Interviewer: The target is a PIN domain-containing protein from Cyanophyceae.

Target sequence: MDNKPPIKVIIDTNLWISFLIGKQLAGLKYLLIEKTLVPIFSPQLLNEINLVTKRPKLQKHFSQRKVQELLELLSIIGLCIEALR

Starting minibinder: MSKFAKAFLEFLLFVIELLNDEDPDATFRRSRDKDKDLSLKYEFNKKDGSIRITLKKKGDEFVPKAKLTRQKDGEFIAIFTTSLTDDELLKLQ

Predicted starting complex, target first:
């Protein structure tokens, strides 16, 4: 387990948002920090997460601090590629 | 708590176990024992070698999907999507 290569994953915006709404980020963060998963994303995905999570109907379910923590985590441990649109 | 987010996390973990060459039938049976409303469907695409995995809940109201795409180096990338809108996700909370 510890010596296996990380698994590359692409997770769409609404699934990231579902983790914010459902407060299930602790389990996902653990997988990301342990490098069991490597999220692959584009700058457009990060911008989409940022914009969508600012919609008033969603802001009642999570803080913008939690959103920024997610975006920072993705930027630190993920692989950013320009080919994803 | 949200049943969709929990079900999707379990689906994510199932796909990770599948890609790590564990026994996928045993892994699916464990997931099924935890939530008897879940079903698993997978389809192999011979043209591009991809595998589509759908974890369905009875009623078909929210369906996380995974597409496993083989890269040139032989490794898979797992693409996770849902057809649910943010309004539908809020209803499941």
């Amino acid at each position: 387990m510890d010596n296996k290569p990380p698994i590359k994953v692409i997770i769409d915006t609404n699934l990231w948002i579902s983790f914010l709404i459902g407060k299930q980020l602790a389990g996902l963060k653990y997988l990301l920090i342990e490098k069991t998963l490597v999220p692959i994303f584009s700058p457009q995905l990060l911008n989409e997460i940022n914009l969508v999570t600012k919609r008033p109907k969603l802001q009642k379910h999570f803080s913008q601090r939690k959103v920024q923590e997610l975006l920072e985590l993705l930027s630190i441990i993920g692989l950013c590629i320009e080919a994803l649109r | 708590m949200s049943k969709f987010a929990k079900a999707f996390l379990e689906f994510l973990l199932f796909v990770i176990e599948l890609l790590n060459d564990e026994d996928p039938d045993a892994t699916f049976r464990r997931s099924r024992d935890k939530d008897k409303d879940l079903s698993l469907k997978y389809e192999f695409n011979k043209k591009d070698g991809s595998i589509r995995i759908t974890l369905k809940k009875k009623g078909d109201e929210f369906v996380p999907k995974a597409k496993l795409t083989r890269q040139k180096d032989g490794e898979f990338i797992a693409i996770f999507t849902t057809s649910l809108t943010d309004d539908e996700l809020l209803k499941l909370q």

Designer: Every structure and binding outcome here is computed rather than measured.

Interviewer: What does M1D/I77L/F80M do to the binder?

Designer: It is predicted to be harmful. Originally, Met1 touches target Lys23, while Ile77 in the binder's fourth strand rests on target Lys8, Ile10 and Ile40. Phe80, in the same strand, covers target Val9 and Ile11. The mutant has no reliable placement, so the replacements cannot be judged separately.

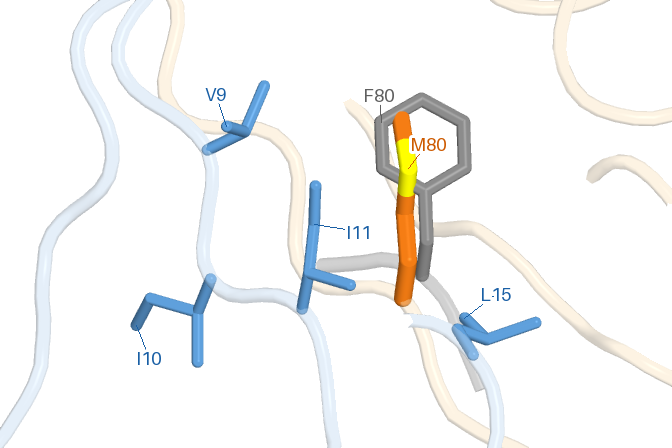
F80M beside target Val9, Ile10, Ile11 and Leu15, with the old side chain gray, the new one orange and target residues blue. In every panel, a dashed line is a polar contact in that particular model; only those that persist from model to model count as bonds in the text.

Interviewer: And A78L/T81F, both in that strand?

Designer: The model makes binding far less likely, with no dependable pose. In the starting design, Ala78 pairs its backbone with target Lys8 and Ile10, and Thr81 lies against target Asp12. The added bulk may disturb this strand pairing.

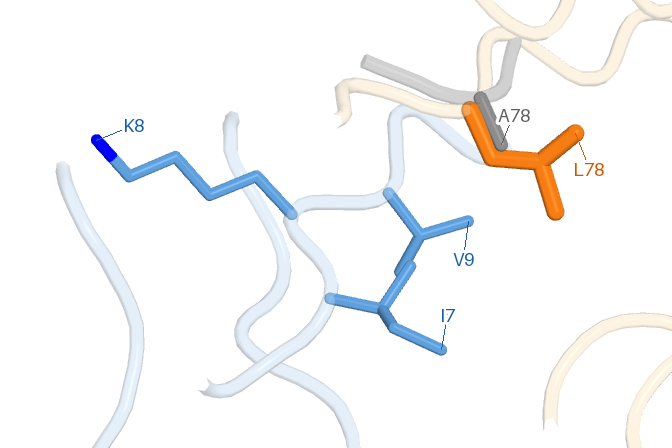
A78L with target Ile7, Lys8 and Val9.

Interviewer: How does K6R/L9I/L89Y fare?

Designer: It is expected to reduce affinity sharply. In the first helix, Lys6 only grazes target Gln24, and Leu9 meets target Phe19. Leu89, in the third helix, sits against target Asn14 and Ser18. Tyrosine might crowd that spot, but the mutant's placement is too uncertain to tell.

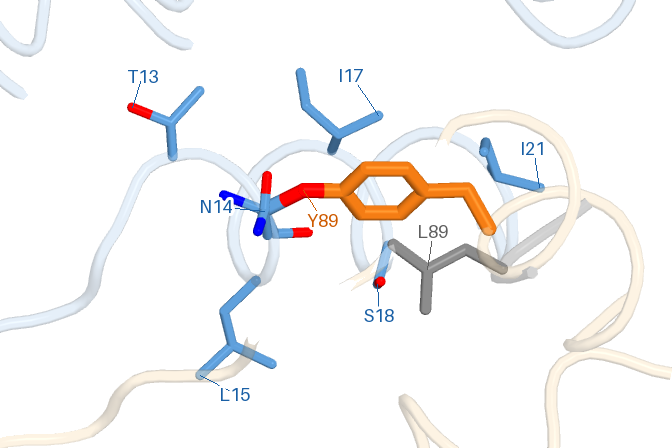
L89Y near target Asn14, Leu15, Ser18 and Ile21.

Interviewer: What about D87Q/L89I in the third helix?

Designer: This pair is predicted to be helpful and becomes the current lead. Gln87 gives up the aspartate's salt bridge to target Lys57, while Ile89 keeps the leucine's contacts. Elsewhere, binder Phe8 gains target Ile11 and Leu9 gains target Gly27. The binder may settle better overall, though neither replacement can take the credit alone.

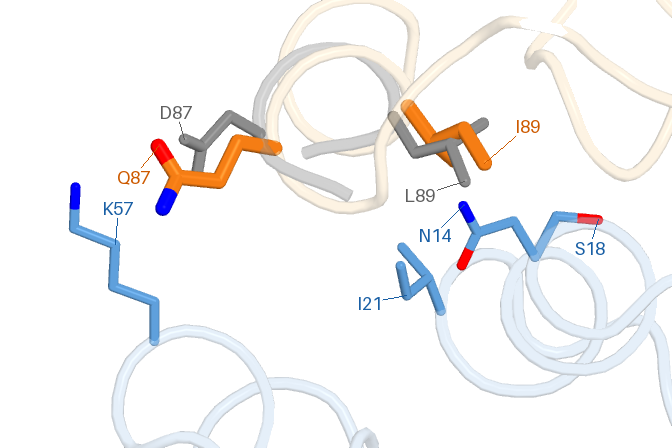
D87Q/L89I with target Asn14, Ser18, Ile21 and Lys57.

Interviewer: Building on that, what happens with T81M/T82N?

Designer: The mutant is much less likely to bind, by the model, which cannot place it convincingly. In the current lead, Thr81 hardly reaches the target, but Thr82 in the following loop makes a backbone hydrogen bond to target Asp12 and leans on target Leu15. Losing threonine's methyl group or enlarging its neighbor could upset that arrangement.

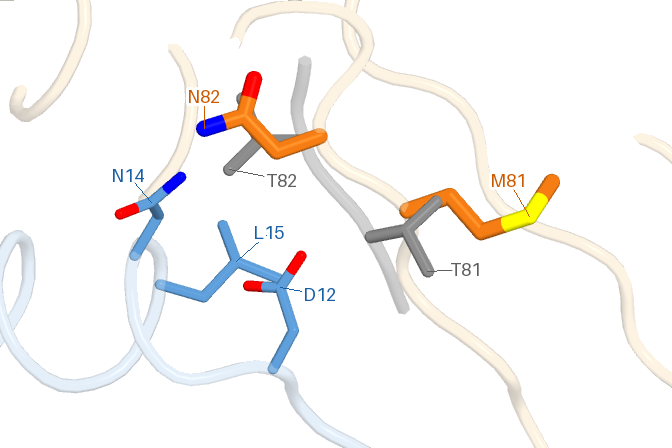
T81M/T82N beside target Asp12, Asn14 and Leu15.

Interviewer: And F8H/F80M, in the first helix and fourth strand?

Designer: Together they are expected to reduce affinity. Phe8 touches target Ile11, Leu15 and Phe19, whereas His8 keeps only Leu15 and adds a hydrogen bond to target Ser18. Met80 preserves the backbone pairing but loses the packing on target Val9 and Ile11. Thinner hydrophobic coverage is a plausible cause.

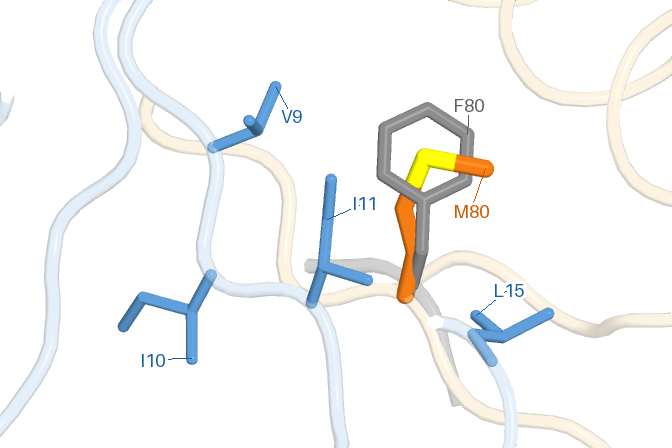
F80M with target Val9, Ile10, Ile11 and Leu15.

Interviewer: What comes of L9I/L19V, both in the first helix?

Designer: The prediction is that they are very harmful. Ile9 retains target Phe19 but loses Gly27, and Val19 still meets target Ile7. Binder Ala5 loses target Gly22, while Glu75 gains a salt bridge to target Lys8. These modest shifts hardly explain the drop, though both new residues are beta-branched and generally suit helices less well than leucine.

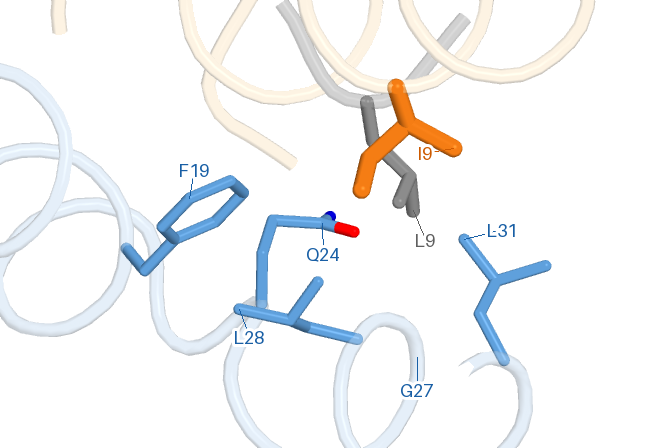
L9I among target Phe19, Gln24, Gly27, Leu28 and Leu31.

Interviewer: How about L9Y/N20R in the same helix?

Designer: Affinity is expected to be enhanced, making this the current lead. Tyr9 keeps target Phe19 and Gly27 and also reaches Gln24. Where Asn20 just touches target Lys4, Arg20 adds a salt bridge to target Asp2, packing on Ile7 and a hydrogen bond to the Pro5 backbone. Its length and positive charge seem suited to the target's N-terminal stretch, but either replacement could drive the gain.

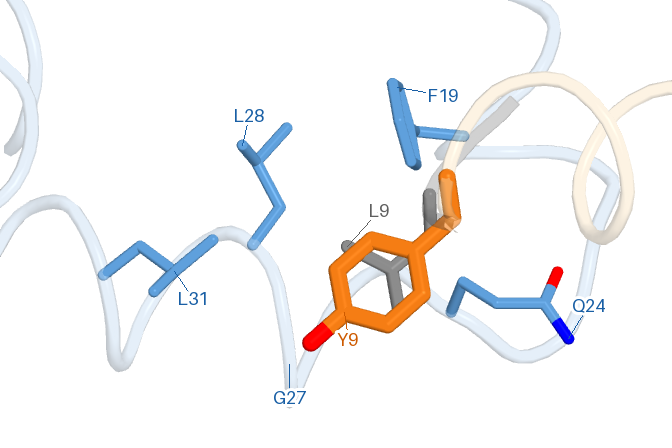
L9Y with target Phe19, Gln24, Gly27, Leu28 and Leu31.

Interviewer: From there, what does Y9E/L90F do?

Designer: Binding becomes far less likely, by the model. Glu9 loses target Phe19 and only brushes Gln24 and Gly27. In the third helix, Phe90 keeps the leucine's target partners Ile21 and Leu58, loses His61, and adds Ile17, Val52 and Phe62. A charge at position 9 probably suits its largely nonpolar surroundings poorly, although the larger ring at 90 may also be costly.

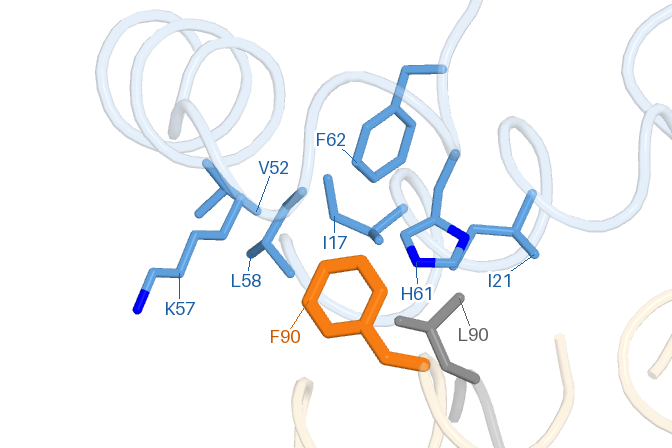
L90F among target Ile17, Ile21, Val52, Leu58, His61 and Phe62.

Interviewer: What does F80M do by itself?

Designer: Alone, it is predicted to be harmful. Met80 keeps target Ile11 and the backbone bond to Ile10, but loses Val9 and the bond to Asp12. Val9 also drops out in F8H/F80M, suggesting that a broad, rigid ring covers this hydrophobic patch better than a flexible chain.

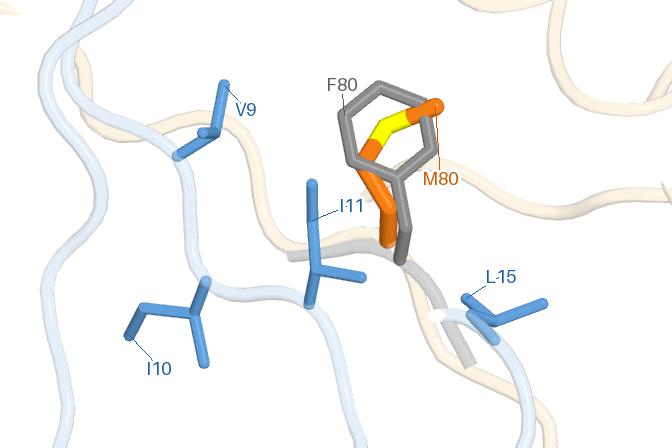
F80M next to target Val9, Ile10, Ile11 and Leu15.

Interviewer: And A78L/Q93S?

Designer: That mutant is less likely to bind, by the model. Leu78 keeps the strand pairing and adds packing on target Ile7 and Val9. At the binder's C-terminus, Ser93 loses the glutamine's contact with target Ile21, and Asp86 also leaves target Leu58. Those losses may outweigh the new packing, or leucine may fit poorly at 78.

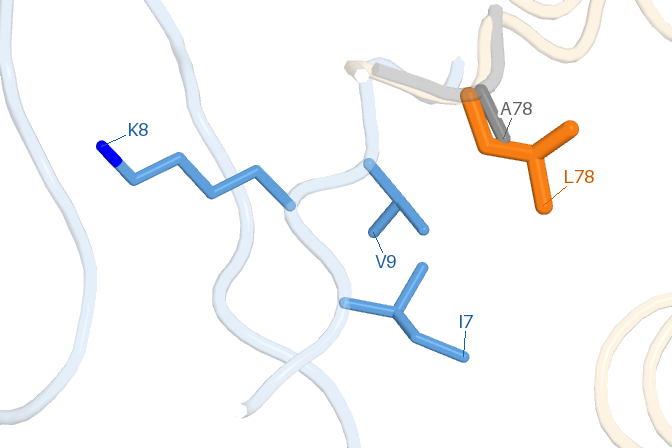
A78L beside target Ile7, Lys8 and Val9.

Interviewer: What about F80P/T85Q?

Designer: It is expected to reduce affinity severely, and no trustworthy pose emerges. Thr85, in a loop, barely reaches target Asn14, whereas Phe80 bonds through its backbone to target Ile10 and Asp12. Proline lacks both the aromatic ring and the backbone NH used in strand pairing, making it the likelier cause.

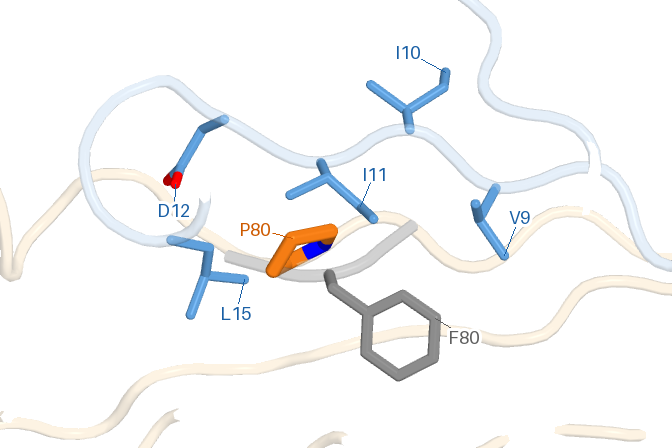
F80P with target Val9, Ile10, Ile11, Asp12 and Leu15.

Interviewer: How does F76L/I79L, in the fourth strand, compare?

Designer: It is predicted to be strongly harmful. Position 76 stays on the fringe near target Lys8, Leu79 meets target Ile10 as isoleucine does, and binder Lys6 loses target Gln24. The contacts offer little explanation. Leucine's weaker preference for strands is one possibility.

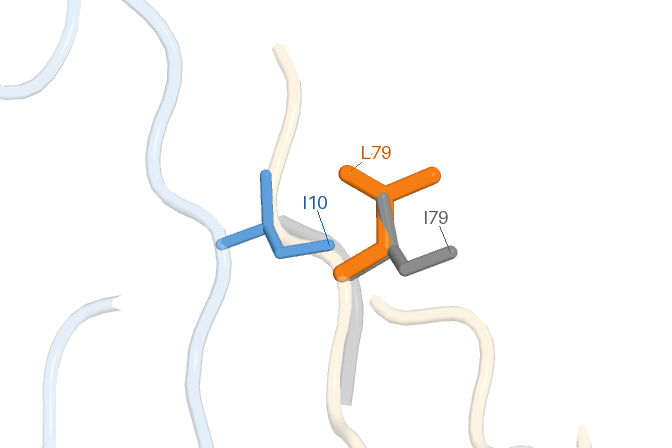
I79L beside target Ile10.

Interviewer: And F8H on its own?

Designer: The model makes it more likely to bind, so it becomes the current lead. His8 keeps the phenylalanine's contacts with target Leu15 and Phe19, and binder Tyr9 gains target Leu28, though some contacts elsewhere disappear. A smaller, more polar ring may let the helix settle differently. The earlier F8H/F80M result could therefore reflect Met80 or the different background.

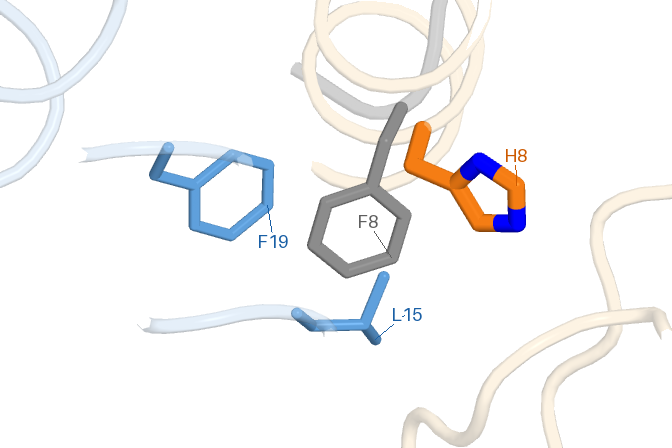
F8H with target Leu15 and Phe19.

Interviewer: What does K6N do nearby?

Designer: It is expected to reduce affinity. Asn6 forms a hydrogen bond to target Gln24, which lysine scarcely touches, and binder His8 gains one to target Ser18. However, His8 loses target Phe19, and binder Phe4 and Ala5 lose Ser18. The new polar bonds apparently do not repay the lost packing.

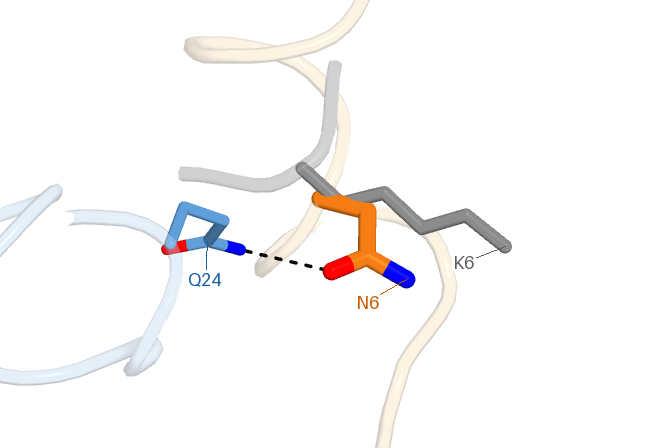
K6N beside target Gln24.

Interviewer: And I79T, back in the strand?

Designer: It is predicted to be harmless, scarcely different from the current lead, which keeps Ile79. Thr79 still rests on target Ile10. Threonine shares isoleucine's beta-branching, which leucine lacks, so shape may matter more here than hydrophobicity.

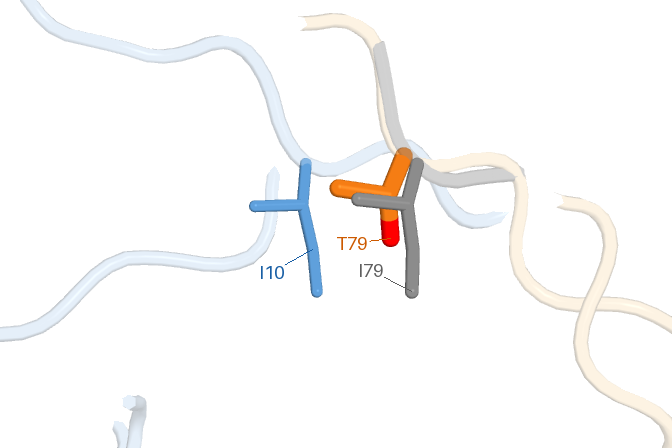
I79T next to target Ile10.

Interviewer: What happens with A5S/F76Y/T81S?

Designer: The combination is predicted to be helpful and becomes the current lead. In the first helix, Ala5 simply touches target Ser18, while Ser5 hydrogen-bonds to its backbone. Tyr76 remains peripheral, and Ser81 loosens the threonine's contact with target Asp12. Binder Lys6 gains a backbone hydrogen bond to target Gln24, and Asp86 regains target Leu58. The serine bond at 5 is an appealing explanation, but no mutant isolates it.

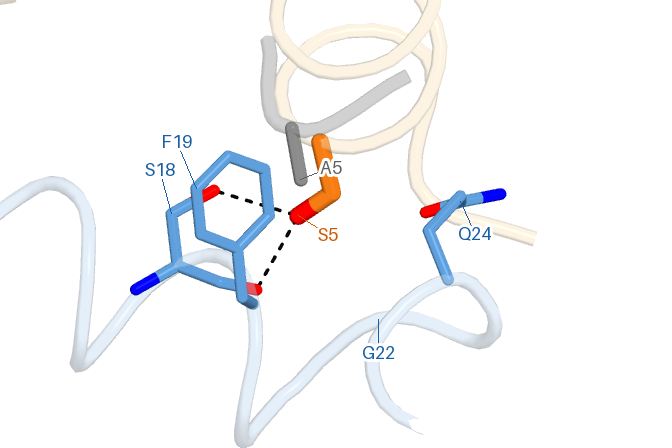
A5S with target Ser18, Phe19, Gly22 and Gln24.

Interviewer: Which design is best overall?

Designer: That one, carrying A5S/F8H/L9Y/N20R/F76Y/T81S/D87Q/L89I. It has a confidently modelled interface and is far more likely to bind than the starting design, by the model.

Its sequence: MSKFSKAHYEFLLFVIELLRDEDPDATFRRSRDKDKDLSLKYEFNKKDGSIRITLKKKGDEFVPKAKLTRQKDGEYIAIFSTSLTDQEILKLQ

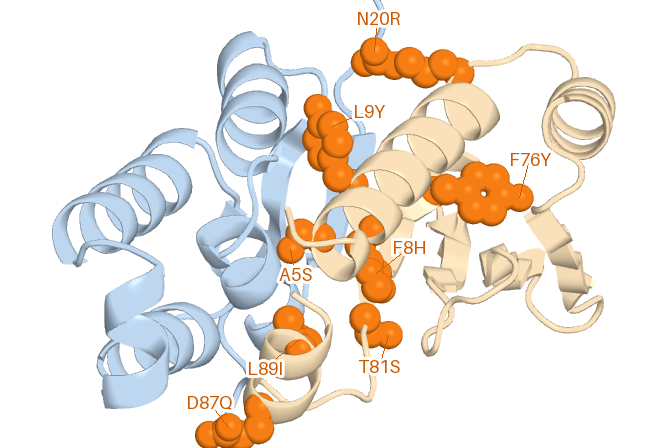
The whole final complex, with the target pale blue, the binder pale orange and side chains that differ from the start as orange spheres.

Interviewer: What does this target want from a binder?

Designer: The predictions favor a strand that pairs with target Lys8, Ile10 and Asp12 through binder positions 78 and 80. That strand does best with phenylalanine at 80, hydrophobic Ile77, small residues at 78 and 81, and a beta-branched residue at 79, followed by Thr82.

In the first helix, they favor histidine at 8 against target Leu15 and Phe19, and tyrosine at 9 along target Gln24, Gly27 and Leu28. Ser5 supplies a hydrogen bond, Leu12, Ile16 and Leu19 cover target Leu37 and Ile7, and Arg20 reaches target Asp2.

In the third helix, the best design keeps aliphatic Ile89 against target Asn14 and Ser18, Leu90 against target Ile21, Leu58 and His61, and acidic Asp86 opposite target Arg55. The salt bridge from position 87 appears dispensable.

The predictions disfavor methionine at 80 and asparagine at 6. Proline at 80, bulk at 81, and isoleucine or glutamate at 9 also look worth avoiding, though each appears only alongside other replacements. Extra contacts alone do not ensure better predicted binding, especially when existing packing is lost.